Target, the bacterial ATP-dependent Clp protease adapter protein ClpS: MANLNDWLNLEPLAEDQTRRAVKPPSLYSVILNNDDYTPMEFVIEVLQTFFAYDIERATQLMLTVHYKGKAVCGVFTAEVAETKVALINRYARDNEHPLLCTLEKA

Starting binder, a nanobody (VHH): QVQLVESGGGLVQPGGSLRLSCAASGFTFSSYLMIWVRQAPGKGPEWIAYIYGGVSEPRDDSTKGRFTISRDNAKNTLYLQMTSLKPEDTALYYCARNSRLRREPDYRGPGTQVTVSS

Predicted starting complex, target first:
Amino acid sequence: MANLNDWLNLEPLAEDQTRRAVKPPSLYSVILNNDDYTPMEFVIEVLQTFFAYDIERATQLMLTVHYKGKAVCGVFTAEVAETKVALINRYARDNEHPLLCTLEKA
Amino acid sequence: QVQLVESGGGLVQPGGSLRLSCAASGFTFSSYLMIWVRQAPGKGPEWIAYIYGGVSEPRDDSTKGRFTISRDNAKNTLYLQMTSLKPEDTALYYCARNSRLRREPDYRGPGTQVTVSS
């Protein structure tokens, strides 16, 4: 009998190395939230810089944040969404604005 | 000194039209969200329409597409074109500005009275 370490590793490693069907990645919404102090121009700048919106679409999304309290700015995989949230919040704080970017499972 | 001065109100018959103007001074007009608000007797303020840069949206349920907001940045003037006026449009109409995400405007004018009556 092989010892435990030399065990054949009968774990059916073989078919388990067959790649399982790739599960679609979970998607996350990246959200900008309203506040009382952030300038409208800064929100537009964030939307253009981090989401590549043109001025008209960025302005519409900024107004959605203003009037509806929040807006979904894009939907991404978890890693991308987490990175955008971190970069946007860092950018806002570096510019001394309380603008808060969050994520939510889509 | 920030100023917003509305004009163009008055008495008009039902079905008529008016064009309201809001002359702005003392600030960089093009950098602000501009808003038309009305307040009828005994009622709270009602946002009619707003415009920021080239993006505008009338509040469609109360005006049903009868009102159009526009701005002329070269003249520092905001406009509200009103058509098919009804008695329920009778109110004090004033313009307001905002540059922050905060919902409350940071300045508003004294308003111009619109009275729709036969």

The site on ClpS combines a loop, Asn34 to Pro39, with a helical surface. The loop offers backbone hydrogen-bonding groups and the acidic pair Asp35 and Asp36. The helices supply the nonpolar Met40, Val43, Ile44, Met62, Leu63 and Val65, along with His66, Tyr67, Glu41 and Glu56. The nanobody meets the loop with CDR3 and the helices with all three CDRs.

All structures and outcomes here come from computed predictions, and no affinity has been measured. Numbering is sequential along each chain and follows no antibody scheme. Each step mutates the parent, meaning the best design so far.

Step 1 is Arg100Trp in CDR3. The parent's arginine lies against target Tyr37 and Pro39 and hydrogen-bonds to the Tyr37 backbone. Against ClpS, the mutation makes for a far worse predicted binder. The variant cannot be placed reliably, so its contacts are unknown. A rigid, bulky indole may fit poorly beside the target loop, where arginine can bend.

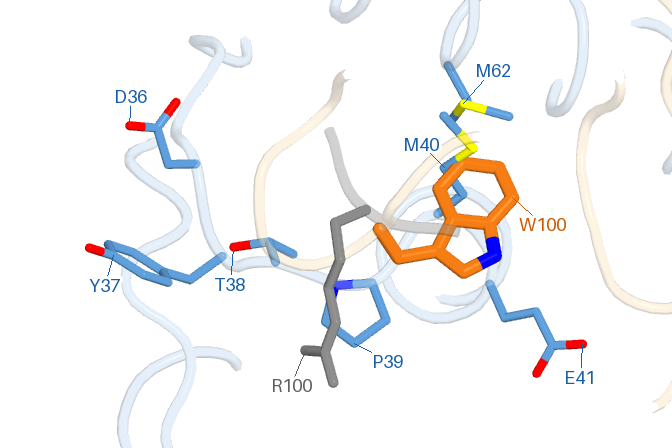
Arg100Trp overlaid on the parent's pose near target Tyr37 and Pro39, with the old side chain gray, the new one orange and target residues blue. Throughout, dashed lines are the polar contacts of just the one model drawn; a bond that most other predictions lack is treated as absent in the text.

Step 2, Leu33Phe, changes a CDR1 residue that rests on target Met40. One would expect this variant to bind far more weakly than the parent. No dependable binding geometry emerges. Both side chains are hydrophobic, so the likely difficulty is shape: a flat, larger ring may not fit the space that leucine occupies.

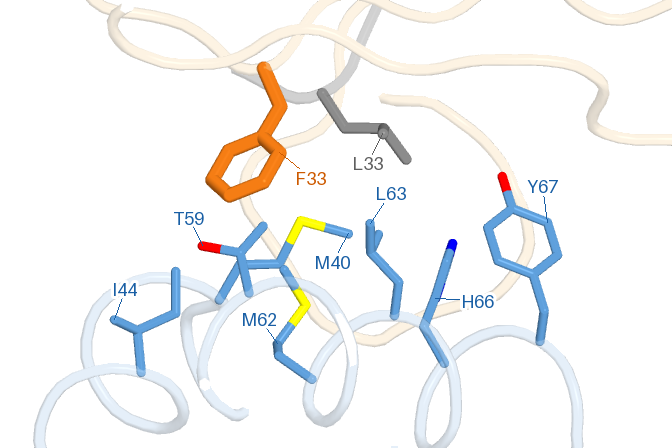
Leu33Phe with target Met40, Leu63 and Tyr67.

Step 3 pairs Ser31Tyr in CDR1 with Arg100Asp in CDR3. The serine only grazes target Glu41, while the arginine contacts target Tyr37 and Pro39. Carrying both mutations, the nanobody is predicted to be a far weaker binder than the parent. Its position on ClpS is uncertain. Aspartate could be repelled by the acidic loop, or tyrosine could crowd target Glu41, and the two effects cannot be separated.

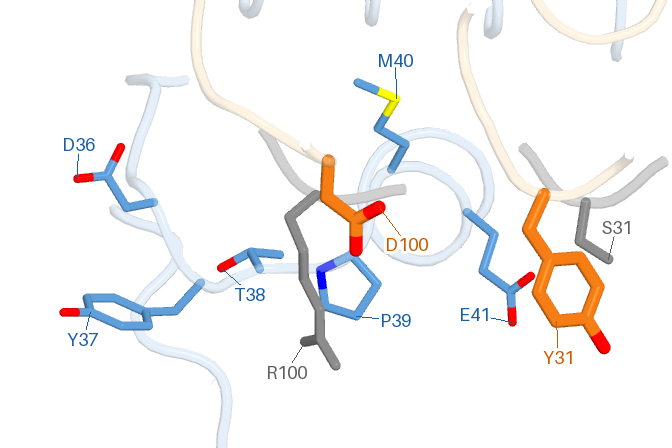
Ser31Tyr and Arg100Asp with the target stretch from Asp36 to Glu41.

Step 4 combines Leu33Tyr with Arg102Thr. The leucine touches target Met40, and the CDR3 arginine sits against target Asp36 while its backbone bonds to that of Asp35. The pair is computed to be highly unfavorable for binding. There is no trustworthy model of the new contacts. The result fits the idea that binder position 33 has little room for a ring, although threonine may contribute too.

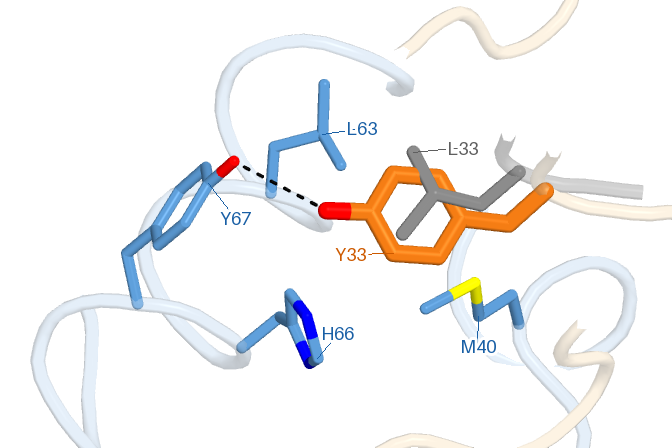
Leu33Tyr with target Met40, Leu63, His66 and Tyr67.

Step 5 makes two CDR2 mutations, Tyr50Trp and Val55His. The tyrosine covers target Leu63 and Tyr67, and the valine lies along target Glu56, Thr59, Gln60 and Leu63. If the binder undergoes both, its complex with ClpS is expected to form far less readily. The modelling does not settle on an orientation. Both replacements are larger and may overfill the space along this helix, but neither is tested alone.

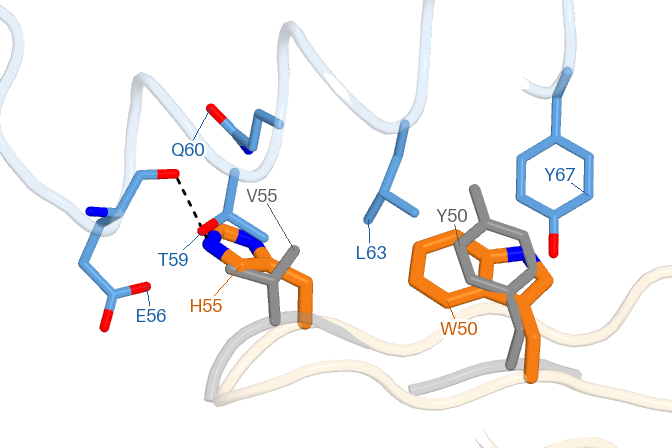
Tyr50Trp and Val55His with target Glu56, Thr59, Gln60, Leu63 and Tyr67.

Step 6 is Leu101Val in CDR3. The leucine reaches among target Asn34, Asp35, Thr38, Val43, Met62, Val65 and His66, and its backbone hydrogen-bonds to Thr38 and His66. Predicted affinity for the target worsens, and the starting design remains the parent.

The valine lies instead against target Asp36, Tyr37 and Pro39. Binder Arg100 takes over the backbone bond to target Met40 from binder Ser99, gains a salt bridge to target Glu41 and loses its bond to Tyr37. Binder Asn98 also leaves target Met40. CDR3 appears to slip by one residue, perhaps because valine is too short to anchor it in the pocket.

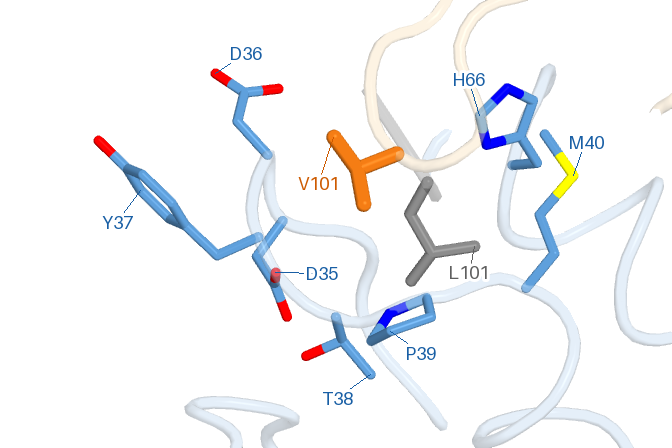
Leu101Val with target Asp36, Tyr37, Pro39 and His66.

Step 7 joins Pro58Phe in CDR2 with Ser99Gly in CDR3. The proline has no lasting contact with ClpS, and the serine shares a backbone hydrogen bond with target Met40. Against the target, the pair makes for a better predicted binder, which becomes the parent.

Gly99 keeps the backbone bond, and Phe58 still has no consistent partner on ClpS. Elsewhere, binder Ser31 gains a hydrogen bond to target Glu41, binder Leu33 reaches target Tyr67, and binder Arg100 meets target Thr38. The binder's Trp47 and Val55 lose touch with target Tyr67 and Glu56, respectively. Glycine may let CDR3 settle more comfortably, or replacing proline may relax CDR2, so the credit belongs to the pair.

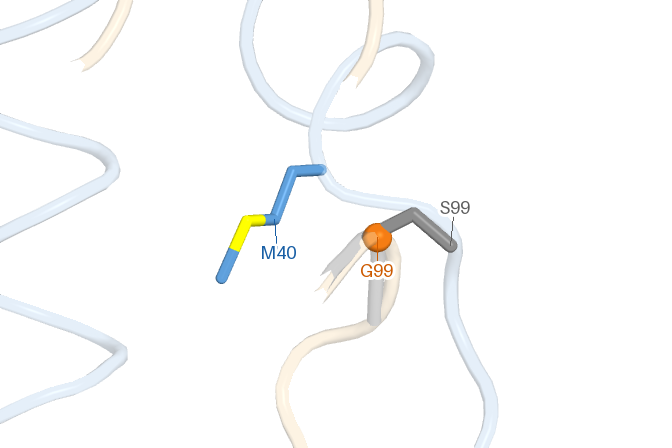
Ser99Gly with target Met40.

Step 8, Gly54Ser, adds a side chain at a CDR2 position that makes no regular contact with ClpS. One would expect the variant to bind about as tightly as the parent, which is retained. The serine brushes target Glu56, binder Val55 regains that same residue, and binder Leu33 picks up target Leu63. A small polar group seems to fit here, though these contacts bring no evident benefit.

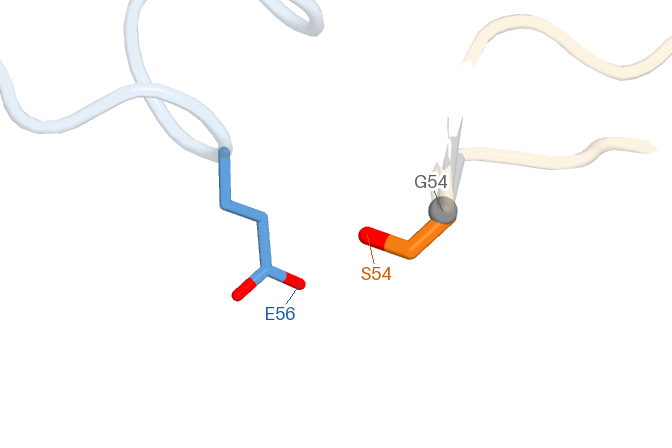
Gly54Ser with target Glu56.

Step 9 is Tyr52Ile in CDR2, where the ring lies across target Met40, Ile44, Thr59 and Met62. Carrying isoleucine, the nanobody is predicted to be a far weaker binder than the parent. No reliable arrangement of the complex is found. A shorter, branched side chain probably cannot span the patch that tyrosine covers, even though it is hydrophobic.

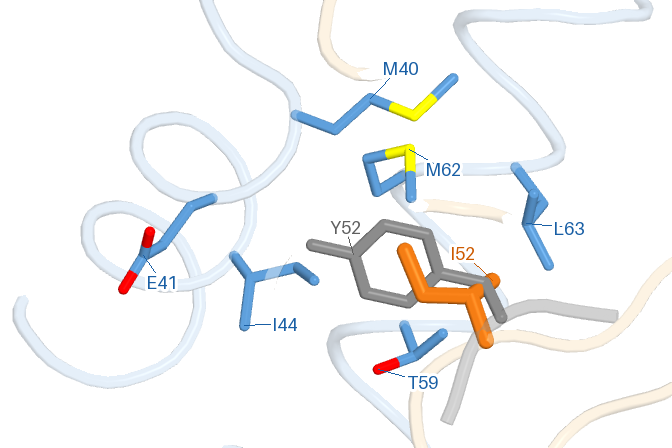
Tyr52Ile with target Met40, Ile44, Thr59 and Met62.

Step 10 couples Tyr52Arg with Gly99Ala. The tyrosine occupies that same helical patch, and the glycine bonds to the backbone of target Met40. Together the mutations are modelled as strongly unfavorable for binding. The new contacts cannot be read with confidence. Losing the aromatic ring is a plausible cause, as in step 9, and arginine would also bring charge to a largely nonpolar surface. Any cost from alanine remains unresolved.

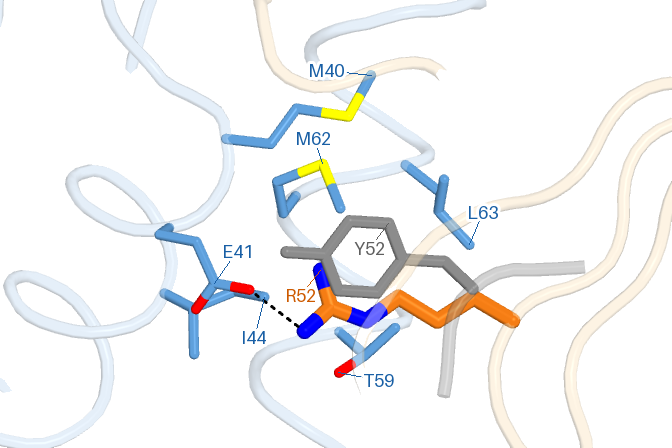
Tyr52Arg with target Met40, Glu41, Ile44 and Met62.

Step 11 is Arg100Val. In this parent the arginine lies along target Tyr37, Thr38 and Pro39 and hydrogen-bonds to the Tyr37 backbone. With this mutation, the complex is expected to form more readily, and the variant becomes the parent.

Valine keeps the packing without the hydrogen bond, and binder Leu33 gains target Leu63. That bond is evidently dispensable. A compact, beta-branched residue may hold CDR3 in an extended shape and lose less freedom on binding than arginine, while avoiding the bulk of tryptophan.

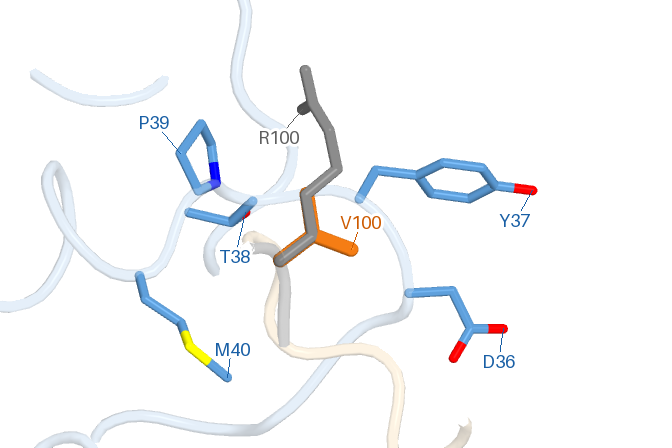
Arg100Val with target Tyr37, Thr38 and Pro39.

Step 12 introduces Ser31Lys and Leu101Asn. The serine hydrogen-bonds to target Glu41. The leucine fills the pocket lined by target Val43, Met62 and Val65, with backbone bonds to target Asn34, Thr38 and His66. Predicted affinity drops sharply. The variant has no well-defined placement. Polar asparagine is probably a poor match for that lining, and lysine may be too long to replace serine despite its complementary charge. Either could account for the loss.

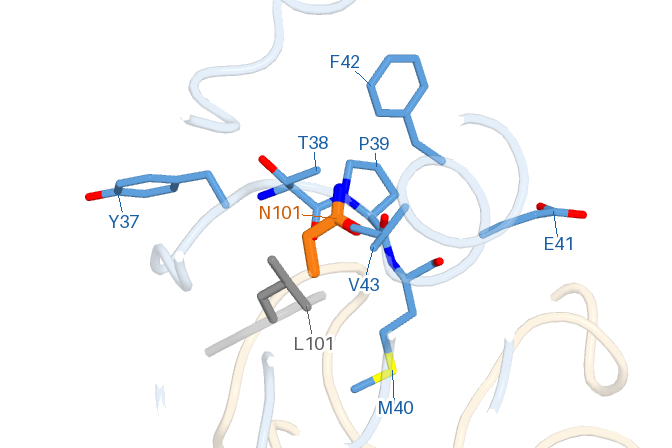
Leu101Asn overlaid on the parent's pose, with the target stretch from Tyr37 to Val43.

Step 13 alters CDR3 with Val100Lys and Arg102Asp. The valine contacts target Tyr37, Thr38 and Pro39, and the arginine touches target Asp36. Against ClpS, the pair makes for a far worse binder in the prediction.

Lysine keeps target Tyr37 and Thr38 but loses Pro39. The new aspartate lies against target Asp36 and forms backbone hydrogen bonds to target Asp35 and His66. Placing a negative charge beside two target aspartates may outweigh those bonds, and giving up the compact valine may add to the cost.

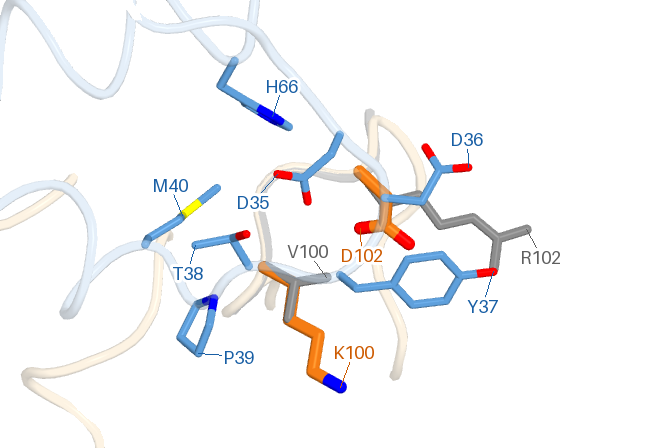
Val100Lys and Arg102Asp with target Asp35, Asp36, Tyr37, Pro39 and His66.

Step 14, Ile35Val, trims a CDR1 residue that only skims target Tyr67. One would expect the variant to bind far more weakly than the parent. Valine makes no persistent contact with ClpS, but so small a change in contacts does not explain so large a loss. The isoleucine might support neighboring loops within the nanobody.

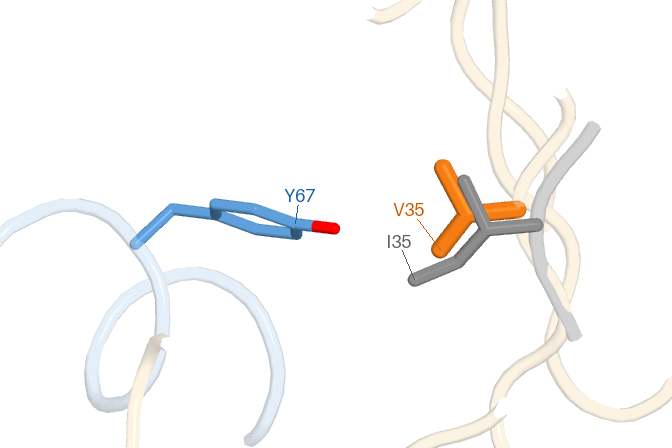
Ile35Val with target Tyr67.

Step 15 combines Gly54Ser with Arg102Gly. The parent's Gly54 has no stable partner on ClpS, and its Arg102 leans on target Asp36. Carrying both mutations, the nanobody is predicted to be a stronger binder and takes over as the parent.

The new serine hydrogen-bonds to target Glu56, and the new glycine's backbone bonds to target Asn34, Asp35 and His66. Binder Arg103 now rests on target Asp36. In exchange, binder Val100 loses target Thr38 and Pro39, and binder Leu101 no longer packs against target Asn34. Glycine may let the backbone approach the acidic loop without the charge that aspartate brings. Gly54Ser alone is neutral in step 8, which hints at a role for Gly102, but the parent differs and the serine now forms a hydrogen bond, so both may contribute.

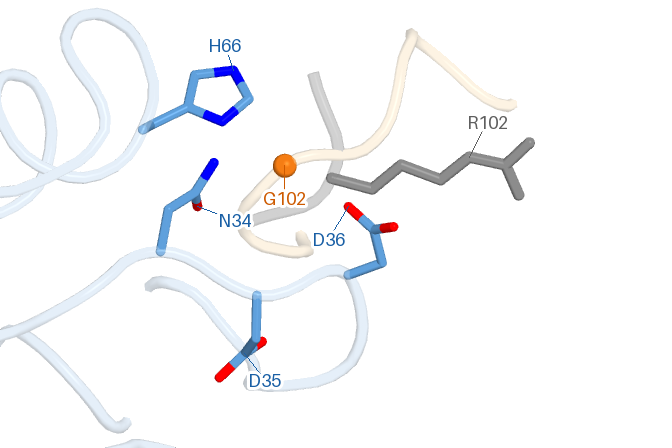
Arg102Gly with target Asn34, Asp35, Asp36 and His66.

Step 16 pairs Asn98Trp with Arg103Asp in CDR3. The asparagine touches target Met40, while the arginine lies against target Asp36 and hydrogen-bonds to its backbone. The pair is predicted to be very unfavorable for binding, and the parent stays. No credible binding mode is available to inspect. Tryptophan may crowd target Met40, and the charge reversal may repel target Asp36, but neither effect is isolated.

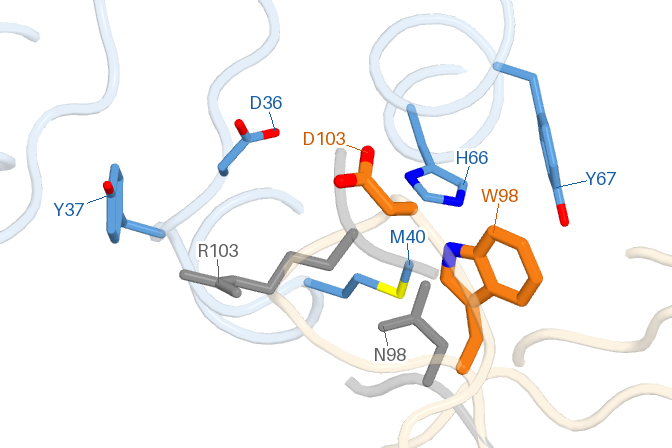
Asn98Trp and Arg103Asp overlaid on the parent's pose, with target Asp36, Tyr37, Met40, His66 and Tyr67.

The best design in the series comes from step 15 and carries Gly54Ser, Pro58Phe, Ser99Gly, Arg100Val and Arg102Gly. It ranks far above the start, and its interface is predicted with confidence.

Its sequence: QVQLVESGGGLVQPGGSLRLSCAASGFTFSSYLMIWVRQAPGKGPEWIAYIYGSVSEFRDDSTKGRFTISRDNAKNTLYLQMTSLKPEDTALYYCARNGVLGREPDYRGPGTQVTVSS

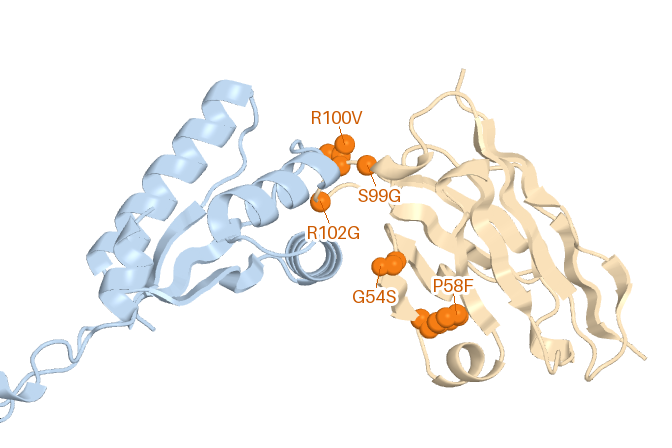
The whole final complex, with ClpS pale blue, the nanobody pale orange and side chains that differ from the start as orange spheres.

For this site, the predictions favor a CDR3 that hydrogen-bonds through its backbone to target Asn34, Asp35, Thr38, Met40 and His66 while seating a leucine, binder Leu101, among target Val43, Met62 and Val65. Around that leucine they prefer small residues: valine at 100, and glycines at 99 and 102, each glycine supported only as part of a pair. Binder Arg103 supplies a positive side chain beside target Asp36.

On the helical surface, the favored binder has an aromatic Tyr52 and an aliphatic Leu33, flanked by Tyr50, Val55 and Asn98, and it retains Ile35. Its small polar Ser31 and Ser54 meet target Glu41 and Glu56. The predictions argue against shortening binder residues 101 or 35, removing the ring at 52, adding a ring at 33 or placing tryptophan at 100. With less certainty, because the evidence comes from paired mutations, they also discourage a polar residue at 101, extra bulk at 31, 50, 55 or 98, and acidic side chains facing the target's acidic loop.